# Designing a minibinder for holo-[acyl-carrier-protein] synthase

The target is holo-[acyl-carrier-protein] synthase from Negativicutes.

Target sequence: MMIIGIGVDLVEVSRIEKALQQEGFKEKIFTDEEIAYCESKKCHAAESFSGRYAVKEAVGKALGTGILPGQFEKIETLPDATGVPQVHLLGPVLITAMNRRVNKVHVSISHTKDLAIAQVVLEG

Starting binder: QLSKGEKEELRKANAELYKLLAKRAKEVLKELEERGSSPEDIQDVKAFIDYLENKPDPNNTANTMFVIKQINYDLDKELKKQ

This is the structural model for those sequences.
Amino acid sequence: MMIIGIGVDLVEVSRIEKALQQEGFKEKIFTDEEIAYCESKKCHAAESFSGRYAVKEAVGKALGTGILPGQFEKIETLPDATGVPQVHLLGPVLITAMNRRVNKVHVSISHTKDLAIAQVVLEG
Amino acid sequence: QLSKGEKEELRKANAELYKLLAKRAKEVLKELEERGSSPEDIQDVKAFIDYLENKPDPNNTANTMFVIKQINYDLDKELKKQ
Repeated sequence: MMIIGIGVDLVEVSRIEKALQQEGFKEKIFTDEEIAYCESKKCHAAESFSGRYAVKEAVGKALGTGILPGQFEKIETLPDATGVPQVHLLGPVLITAMNRRVNKVHVSISHTKDLAIAQVVLEG
Repeated sequence: QLSKGEKEELRKANAELYKLLAKRAKEVLKELEERGSSPEDIQDVKAFIDYLENKPDPNNTANTMFVIKQINYDLDKELKKQ
């Protein structure tokens, strides 16, 4: 077991809340499943979106590639049956991770009303 | 610690899992093409097939489980669109 990469990202919730008001931003960045989950949080939706945005950035840092245009939605974070966040890599992002021989994606999300932080460890 | 015999048994099982997943991915590709799915979605599945046929490491069980889980998840999402 070894660490392939580590990424951390901090996001201001107010920046995401403002961006969510822009037409097309939400659908360009988040999967339909992420949108449904985050909006189910009602008054906490902006925090939930901000956490998932931070995960996407942290994954890009951990892979060493950043996030290419059109690939934000290729990194999806949803809770498992017990409520624990799980990252699913999709399309070209998954291909990159497989070529790096990633065996597991560890994620932790925390937030306040003002900030979201995501930590990602790629284990291989 | 696995014996040499146990490692070979796992390698064979992992190799079979890759073959089964490649077959599934090809079936999904046909479905997406019949539906007229986006060129991007079709290309993603084609890339999975190429990976599964040319790049898997069946000696690495942890990697095999990751690849199987993640590609199946993506294929499931593609079928659920529409």

All structures and binding effects here are computed estimates that only experiments could confirm.

## Helix 2, the following loop and helix 3

What happens when the starting binder, our first baseline, receives F48→L/Y51→E/I71→V? Predicted binding is weaker. In helix 2, F48 lies against target G91, L94 and I95, whereas leucine meets M98 instead. Glutamate at 51 touches target I95 and M98 but lacks tyrosine's hydrogen bonds to R101 and the M98 backbone. In helix 3, valine only grazes the M98 that I71 rests on. Smaller side chains may cover this greasy patch less well.

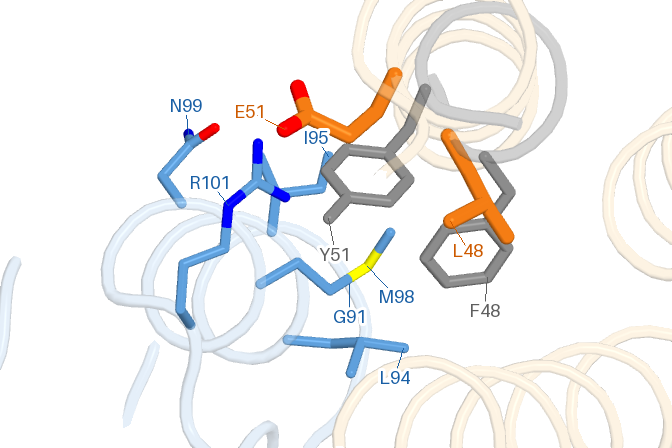
Binder mutations Y51→E and F48→L near target L94, I95, M98 and R101, with old side chains gray, new ones orange and target residues blue. Throughout, dashed lines are the polar contacts of just the one model drawn; the text counts only contacts that most of the models share.

How does P56→D, in the binder's loop, compare? It ranks lower. Proline just brushes target R101, and aspartate finds no lasting partner. Binder Y51 and the K55 backbone both lose their hydrogen bonds to R101, so proline's rigidity may help position its neighbors.

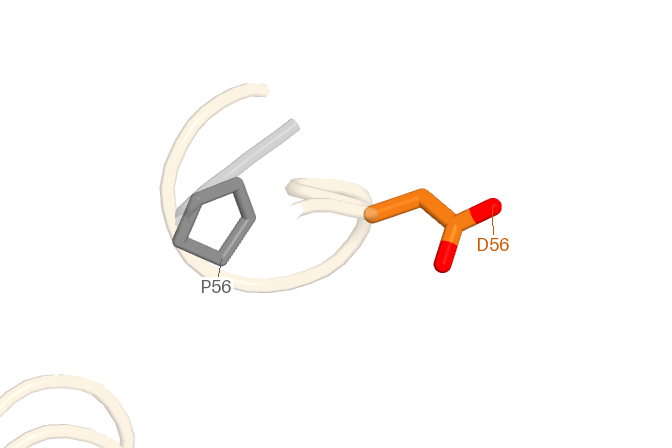
Binder mutation P56→D, with the old binder laid onto the new pose and no target residue close enough to draw.

What about N63→D/V67→Y in helix 3? This mutant is predicted to bind far worse and has no reliable placement. In the baseline, N63 hydrogen-bonds to target N103 and the V102 backbone, while V67 sits against M98. Aspartate lacks asparagine's side-chain hydrogen-bond donor and tyrosine may crowd M98, but their effects cannot be separated.

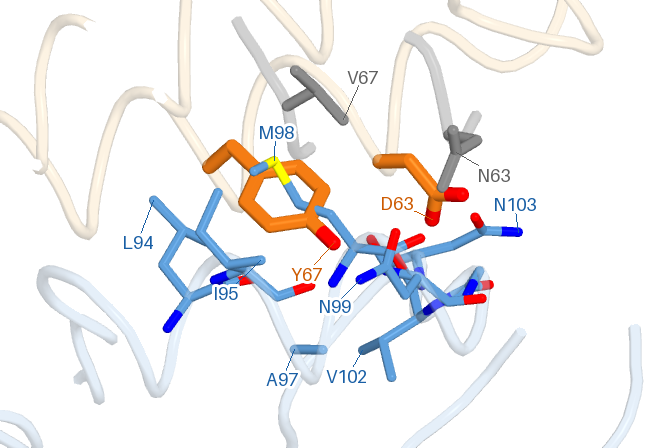
Binder N63→D/V67→Y laid onto the earlier pose, near target M98, R101, V102 and N103.

Where does K55→R/A62→D/I71→K leave the binder? Predicted affinity decreases sharply, and the docking becomes uncertain. Loop residue K55 holds target R101 through its backbone, which arginine could also do. A62 and I71 in helix 3 fit against target N103 and M98, so placing charges in these close contacts seems the likelier problem.

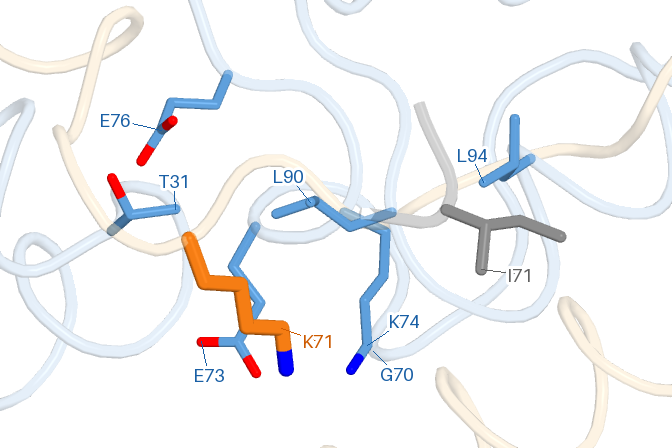
Binder I71→K laid onto the earlier pose, with target K74, E76, L90 and L94 among the residues drawn.

What follows from P56→L/K77→H? The pair is expected to hurt greatly. K77 in helix 3 forms salt bridges with target E33 and E76; histidine, usually uncharged, keeps only the contact with L90. Leucine at 56 makes no stable contact, and the binder's K55 backbone again lets go of target R101. Both losses may contribute.

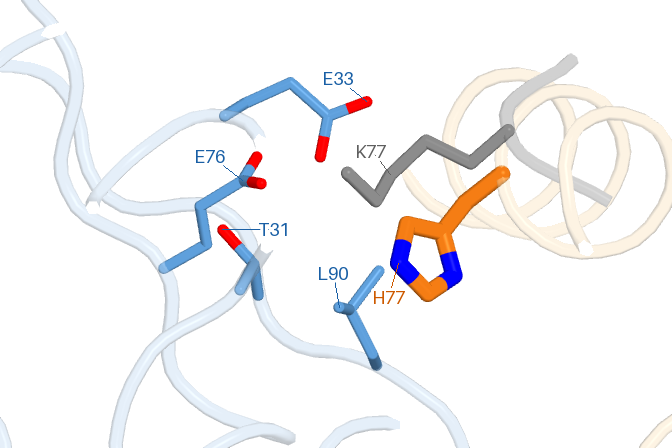
Binder K77→H beside target T31, E33, E76 and L90.

## The target's strands and acidic patch

How does F66→D fare on its own? It ranks far lower, with no dependable bound arrangement. From helix 3, the F66 ring nestles against target L94 and the stretch from V102 to V105. Aspartate is smaller and costly to strip of water, which probably makes it a poor occupant of this site.

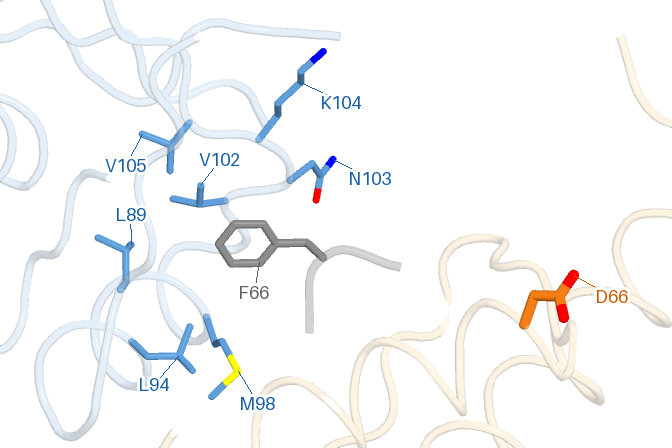
Binder F66→D laid onto the earlier pose, among target L94, M98 and V102 to V105.

And what of E40→I/A47→L/F66→K? Predicted binding is much weaker, and the complex is poorly defined. In helix 2, isoleucine cannot keep E40's salt bridge to target K74, and leucine adds bulk where A47 meets I95. Lysine again replaces the ring at 66 with a charge, which could be enough by itself.

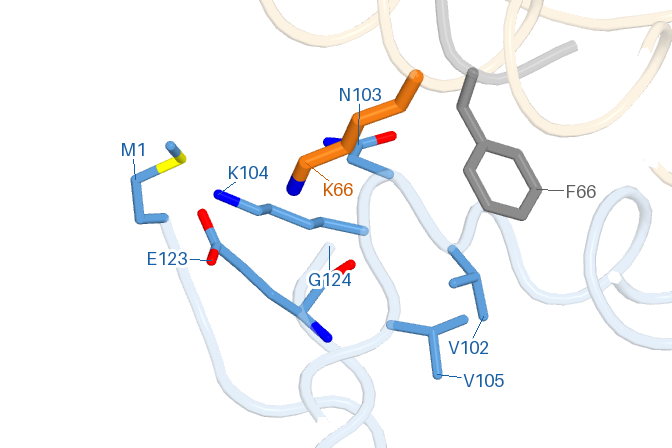
Binder F66→K laid onto the earlier pose, near target V102 to V105 and E123.

What does D44→K/K77→I do? The mutant is predicted to bind far worse and settles into no trustworthy position. D44 in helix 2 pairs with target K74, while binder K77 pairs with target E33 and E76. The first mutation puts like charges together and the second removes a charge, plausibly undoing attraction at both sites.

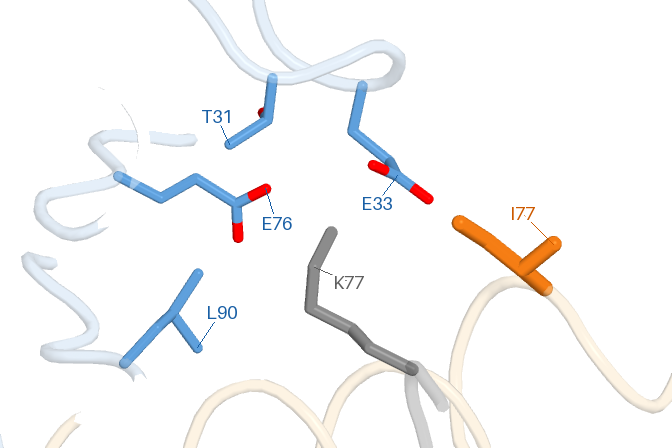
Binder K77→I laid onto the earlier pose, beside target E33, E76 and L90.

## Along the target's L94–M98 helix

How about D44→W/N60→A? Predicted affinity decreases steeply. Tryptophan lies against target G91 and P92 but gives up the salt bridge to K74. Loop residue N60 only skims target N103, and alanine has no regular partner. Binder E40, Y51 and N63 also lose polar contacts, suggesting a disturbance across the interface.

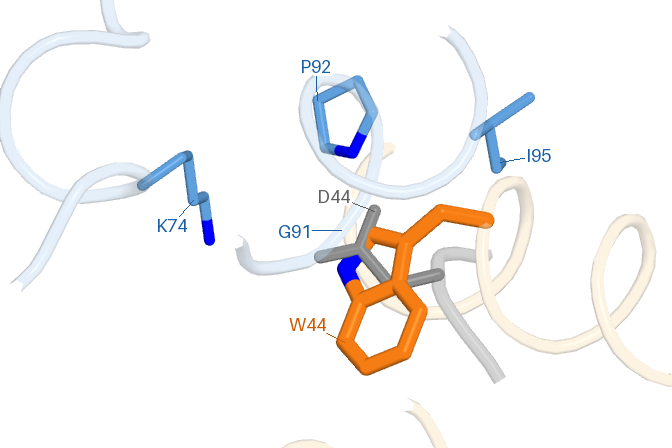
Binder D44→W near target K74, G91, P92 and I95.

What is the effect of Y51→L alone? It is expected to hurt considerably. Leucine touches target I95 and M98, but tyrosine's hydrogen bonds to R101 and the M98 backbone are gone. Both the ring and its hydroxyl disappear, so this mutant cannot tell us which matters.

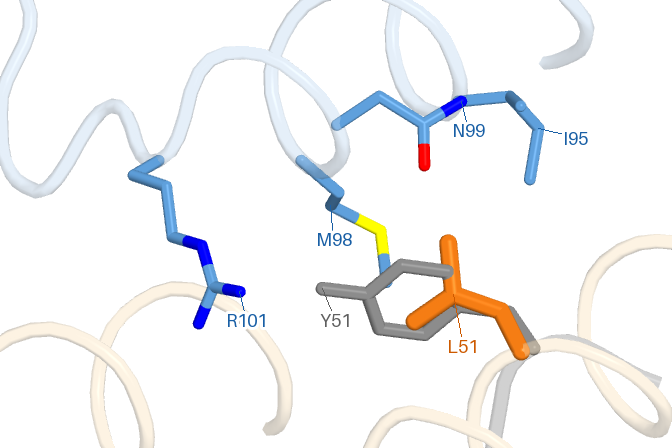
Binder Y51→L beside target I95, M98, N99 and R101.

And Y51→F? Predicted binding is stronger, and this mutant becomes the baseline. Phenylalanine stays against target M98 while losing the same hydrogen bonds, and the salt bridge from binder E40 to target K74 lapses. Compared with leucine, this suggests that the flat aromatic ring is what counts. The contacts do not explain why dropping the hydroxyl is favored.

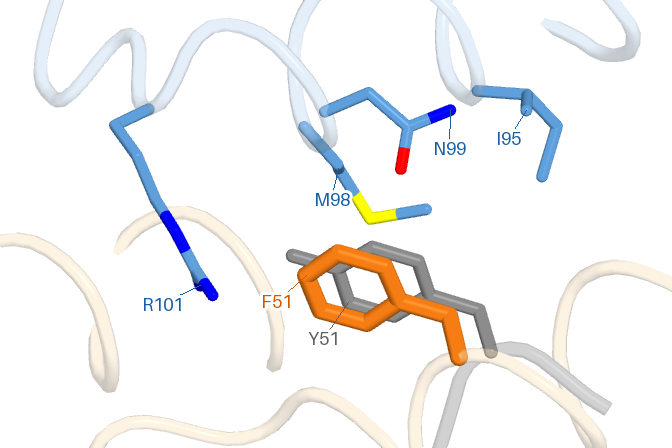
Binder Y51→F beside target I95, M98, N99 and R101.

## Helix 3 and its neighbors

With F51 in place, how does F48→H/A62→I/F66→M perform? It ranks far lower, and its position on the target is unresolved. Histidine brings polarity where F48 covers target L94, I95 and M98, and isoleucine adds bulk against N103. Methionine keeps position 66 hydrophobic but may not reproduce the ring's fit. Any of these could be responsible.

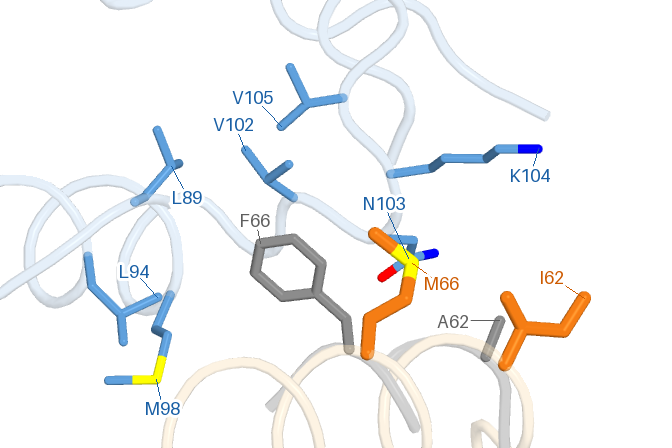
Binder F66→M and A62→I laid onto the earlier pose, near target L94 and V102 to V105.

What comes of K55→E/I71→V/Y73→A? Predicted affinity decreases greatly, with no convincing complex. In this baseline K55 hydrogen-bonds to target N99 and R101, and I71 touches M98. Y73 in helix 3 spans target E76, H88 and L90 and hydrogen-bonds to E76. Alanine can supply little of that, making it a plausible contributor.

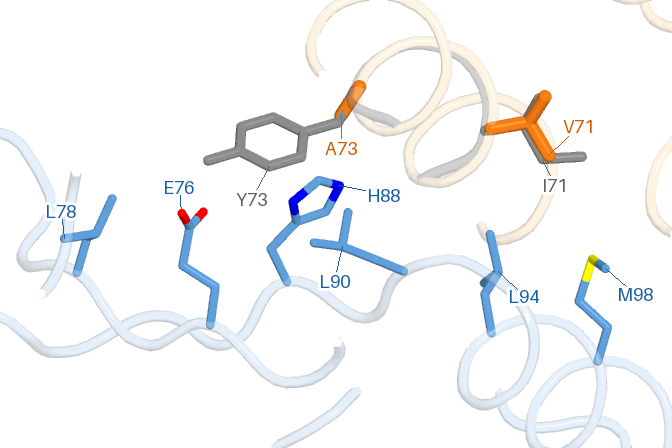
Binder Y73→A and I71→V near target E76, H88, L90, L94 and M98.

What does K77→T do by itself? It is predicted to bind much worse. Short, neutral threonine loses the salt bridges to target E33 and E76, as well as the contact with L90. Consistent with the histidine and isoleucine mutants, this position appears to need a long, positively charged side chain.

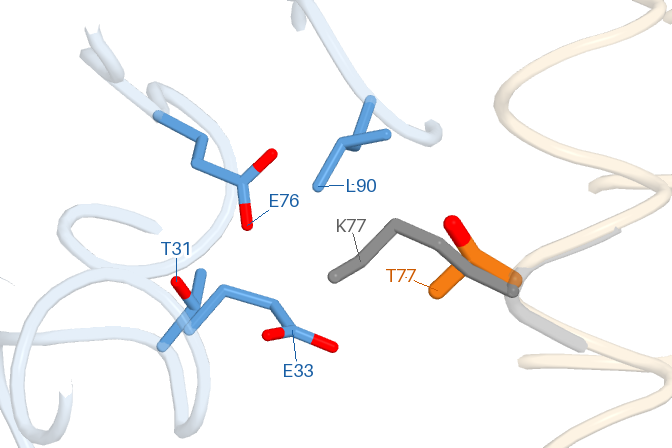
Binder K77→T beside target T31, E33, E76 and L90.

Where does D44→Y/N63→H/F66→H stand? Predicted binding is far weaker, and no placement is credible. Bulky tyrosine replaces D44 beside target G91, while histidines replace N63, a hydrogen-bond partner of V102 and N103, and F66. Histidine is aromatic but smaller and more polar than phenylalanine, so it may fill that site poorly, though the other mutations could share the blame.

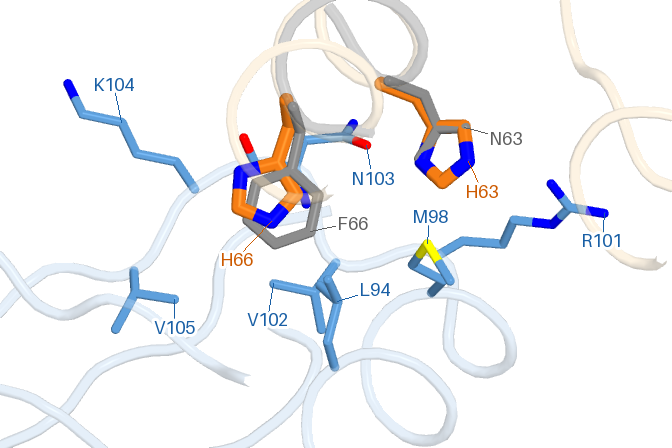
Binder F66→H and N63→H near target L94, M98 and R101 to V105.

How do D74→N/E78→M, both in helix 3, turn out? They are expected to help, and both join the baseline. Like aspartate, N74 touches target L90 and hydrogen-bonds to the G91 backbone, but it also bonds to the L89 backbone. Its amide can donate as well as accept, which may explain the gain. Position 78 has no persistent target contact before or after, although an indirect effect remains possible. Binder F48 loses touch with target M98.

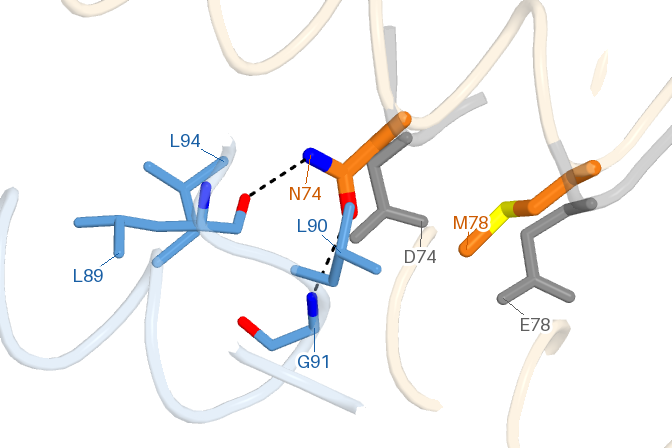
Binder D74→N/E78→M near target L89, L90, G91 and L94.

What happens with L2→P/N63→E/K69→D? Predicted affinity increases, and all three are carried forward. E63 trades asparagine's hydrogen bonds to target V102 and N103 for a salt bridge with R101. In helix 3, K69 has no steady partner, whereas D69 hydrogen-bonds to target H88; binder Q70 now touches H88, and Y73 loses a hydrogen bond to it. Loop position 2 stays off the interface. The new polar pairings are plausible causes, though neither is tested alone.

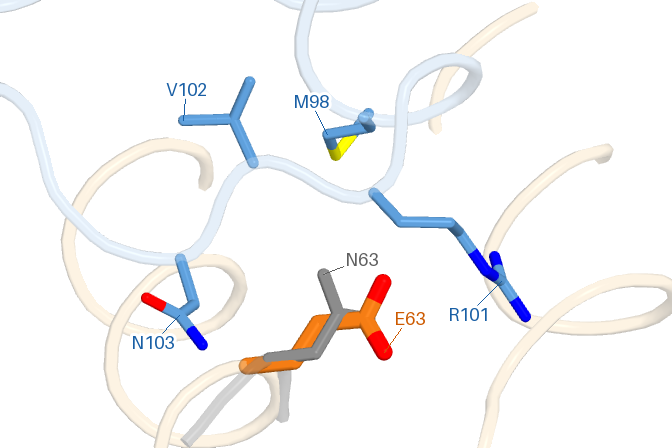
Binder N63→E near target M98, R101, V102 and N103.

How does this baseline respond to E40→I/D44→R/F66→L? The mutant ranks far lower, with no well-supported binding mode. Isoleucine removes E40's salt bridge to target K74, present again in this baseline, and arginine puts a long, positive side chain beside G91. Leucine is hydrophobic but may cover target L94 and V102 to V105 less fully than F66.

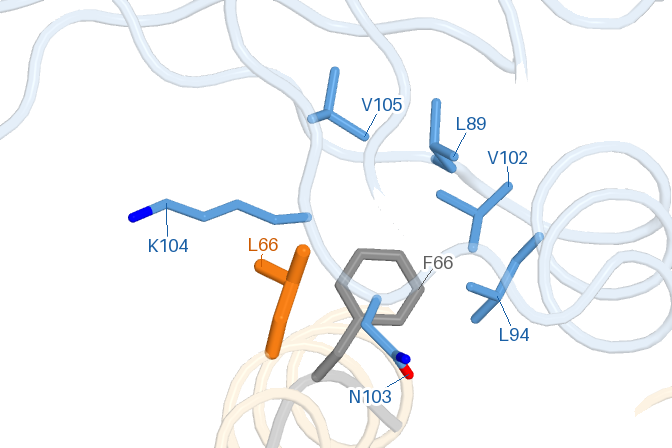
Binder F66→L laid onto the earlier pose, among target L89, L94 and V102 to V105.

## The whole interface

The best design carries L2→P/Y51→F/N63→E/K69→D/D74→N/E78→M. It is predicted to bind far better than the starting binder, and its modelled interface is confident.

Final binder: QPSKGEKEELRKANAELYKLLAKRAKEVLKELEERGSSPEDIQDVKAFIDFLENKPDPNNTAETMFVIDQINYNLDKMLKKQ

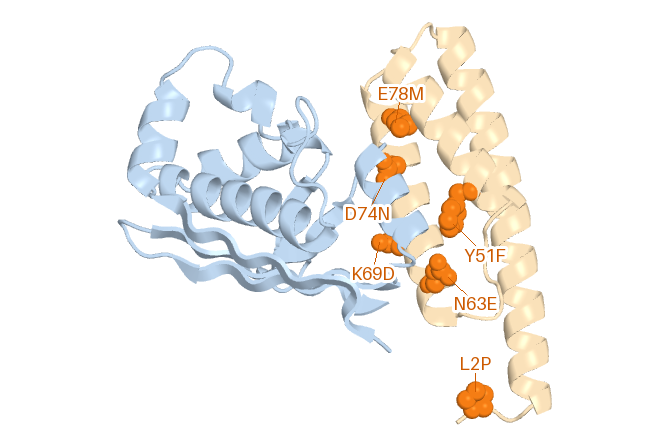
The final complex, with the target pale blue, the binder pale orange and side chains that differ from the start as orange spheres.

The predictions favor a hydrophobic center over target L94, I95 and M98, supplied by binder A47, F48, F51, V67 and I71, with F66 extending it to V102 through V105. At 51, phenylalanine is preferred to tyrosine, and leucine does poorly. Every mutant lacking F66 ranks far lower, although only aspartate is tested alone.

Around that center, they favor matched polar groups. Binder K77 offers a long positive side chain to target E33 and E76, with Y73 alongside, while acidic E40 faces target K74. Binder E63 pairs with target R101, D69 with H88, and N74 with the L89 and G91 backbone, though these three arrive in combined mutants. Keeping P56 appears to support the loop's hold on R101.

The predictions argue against putting charges in the hydrophobic center, trimming its aromatic rings or neutralizing K77. Less certainly, since those mutations never appear alone, they also discourage bulky or positive residues at 44 and larger ones at 47, 62 and 67.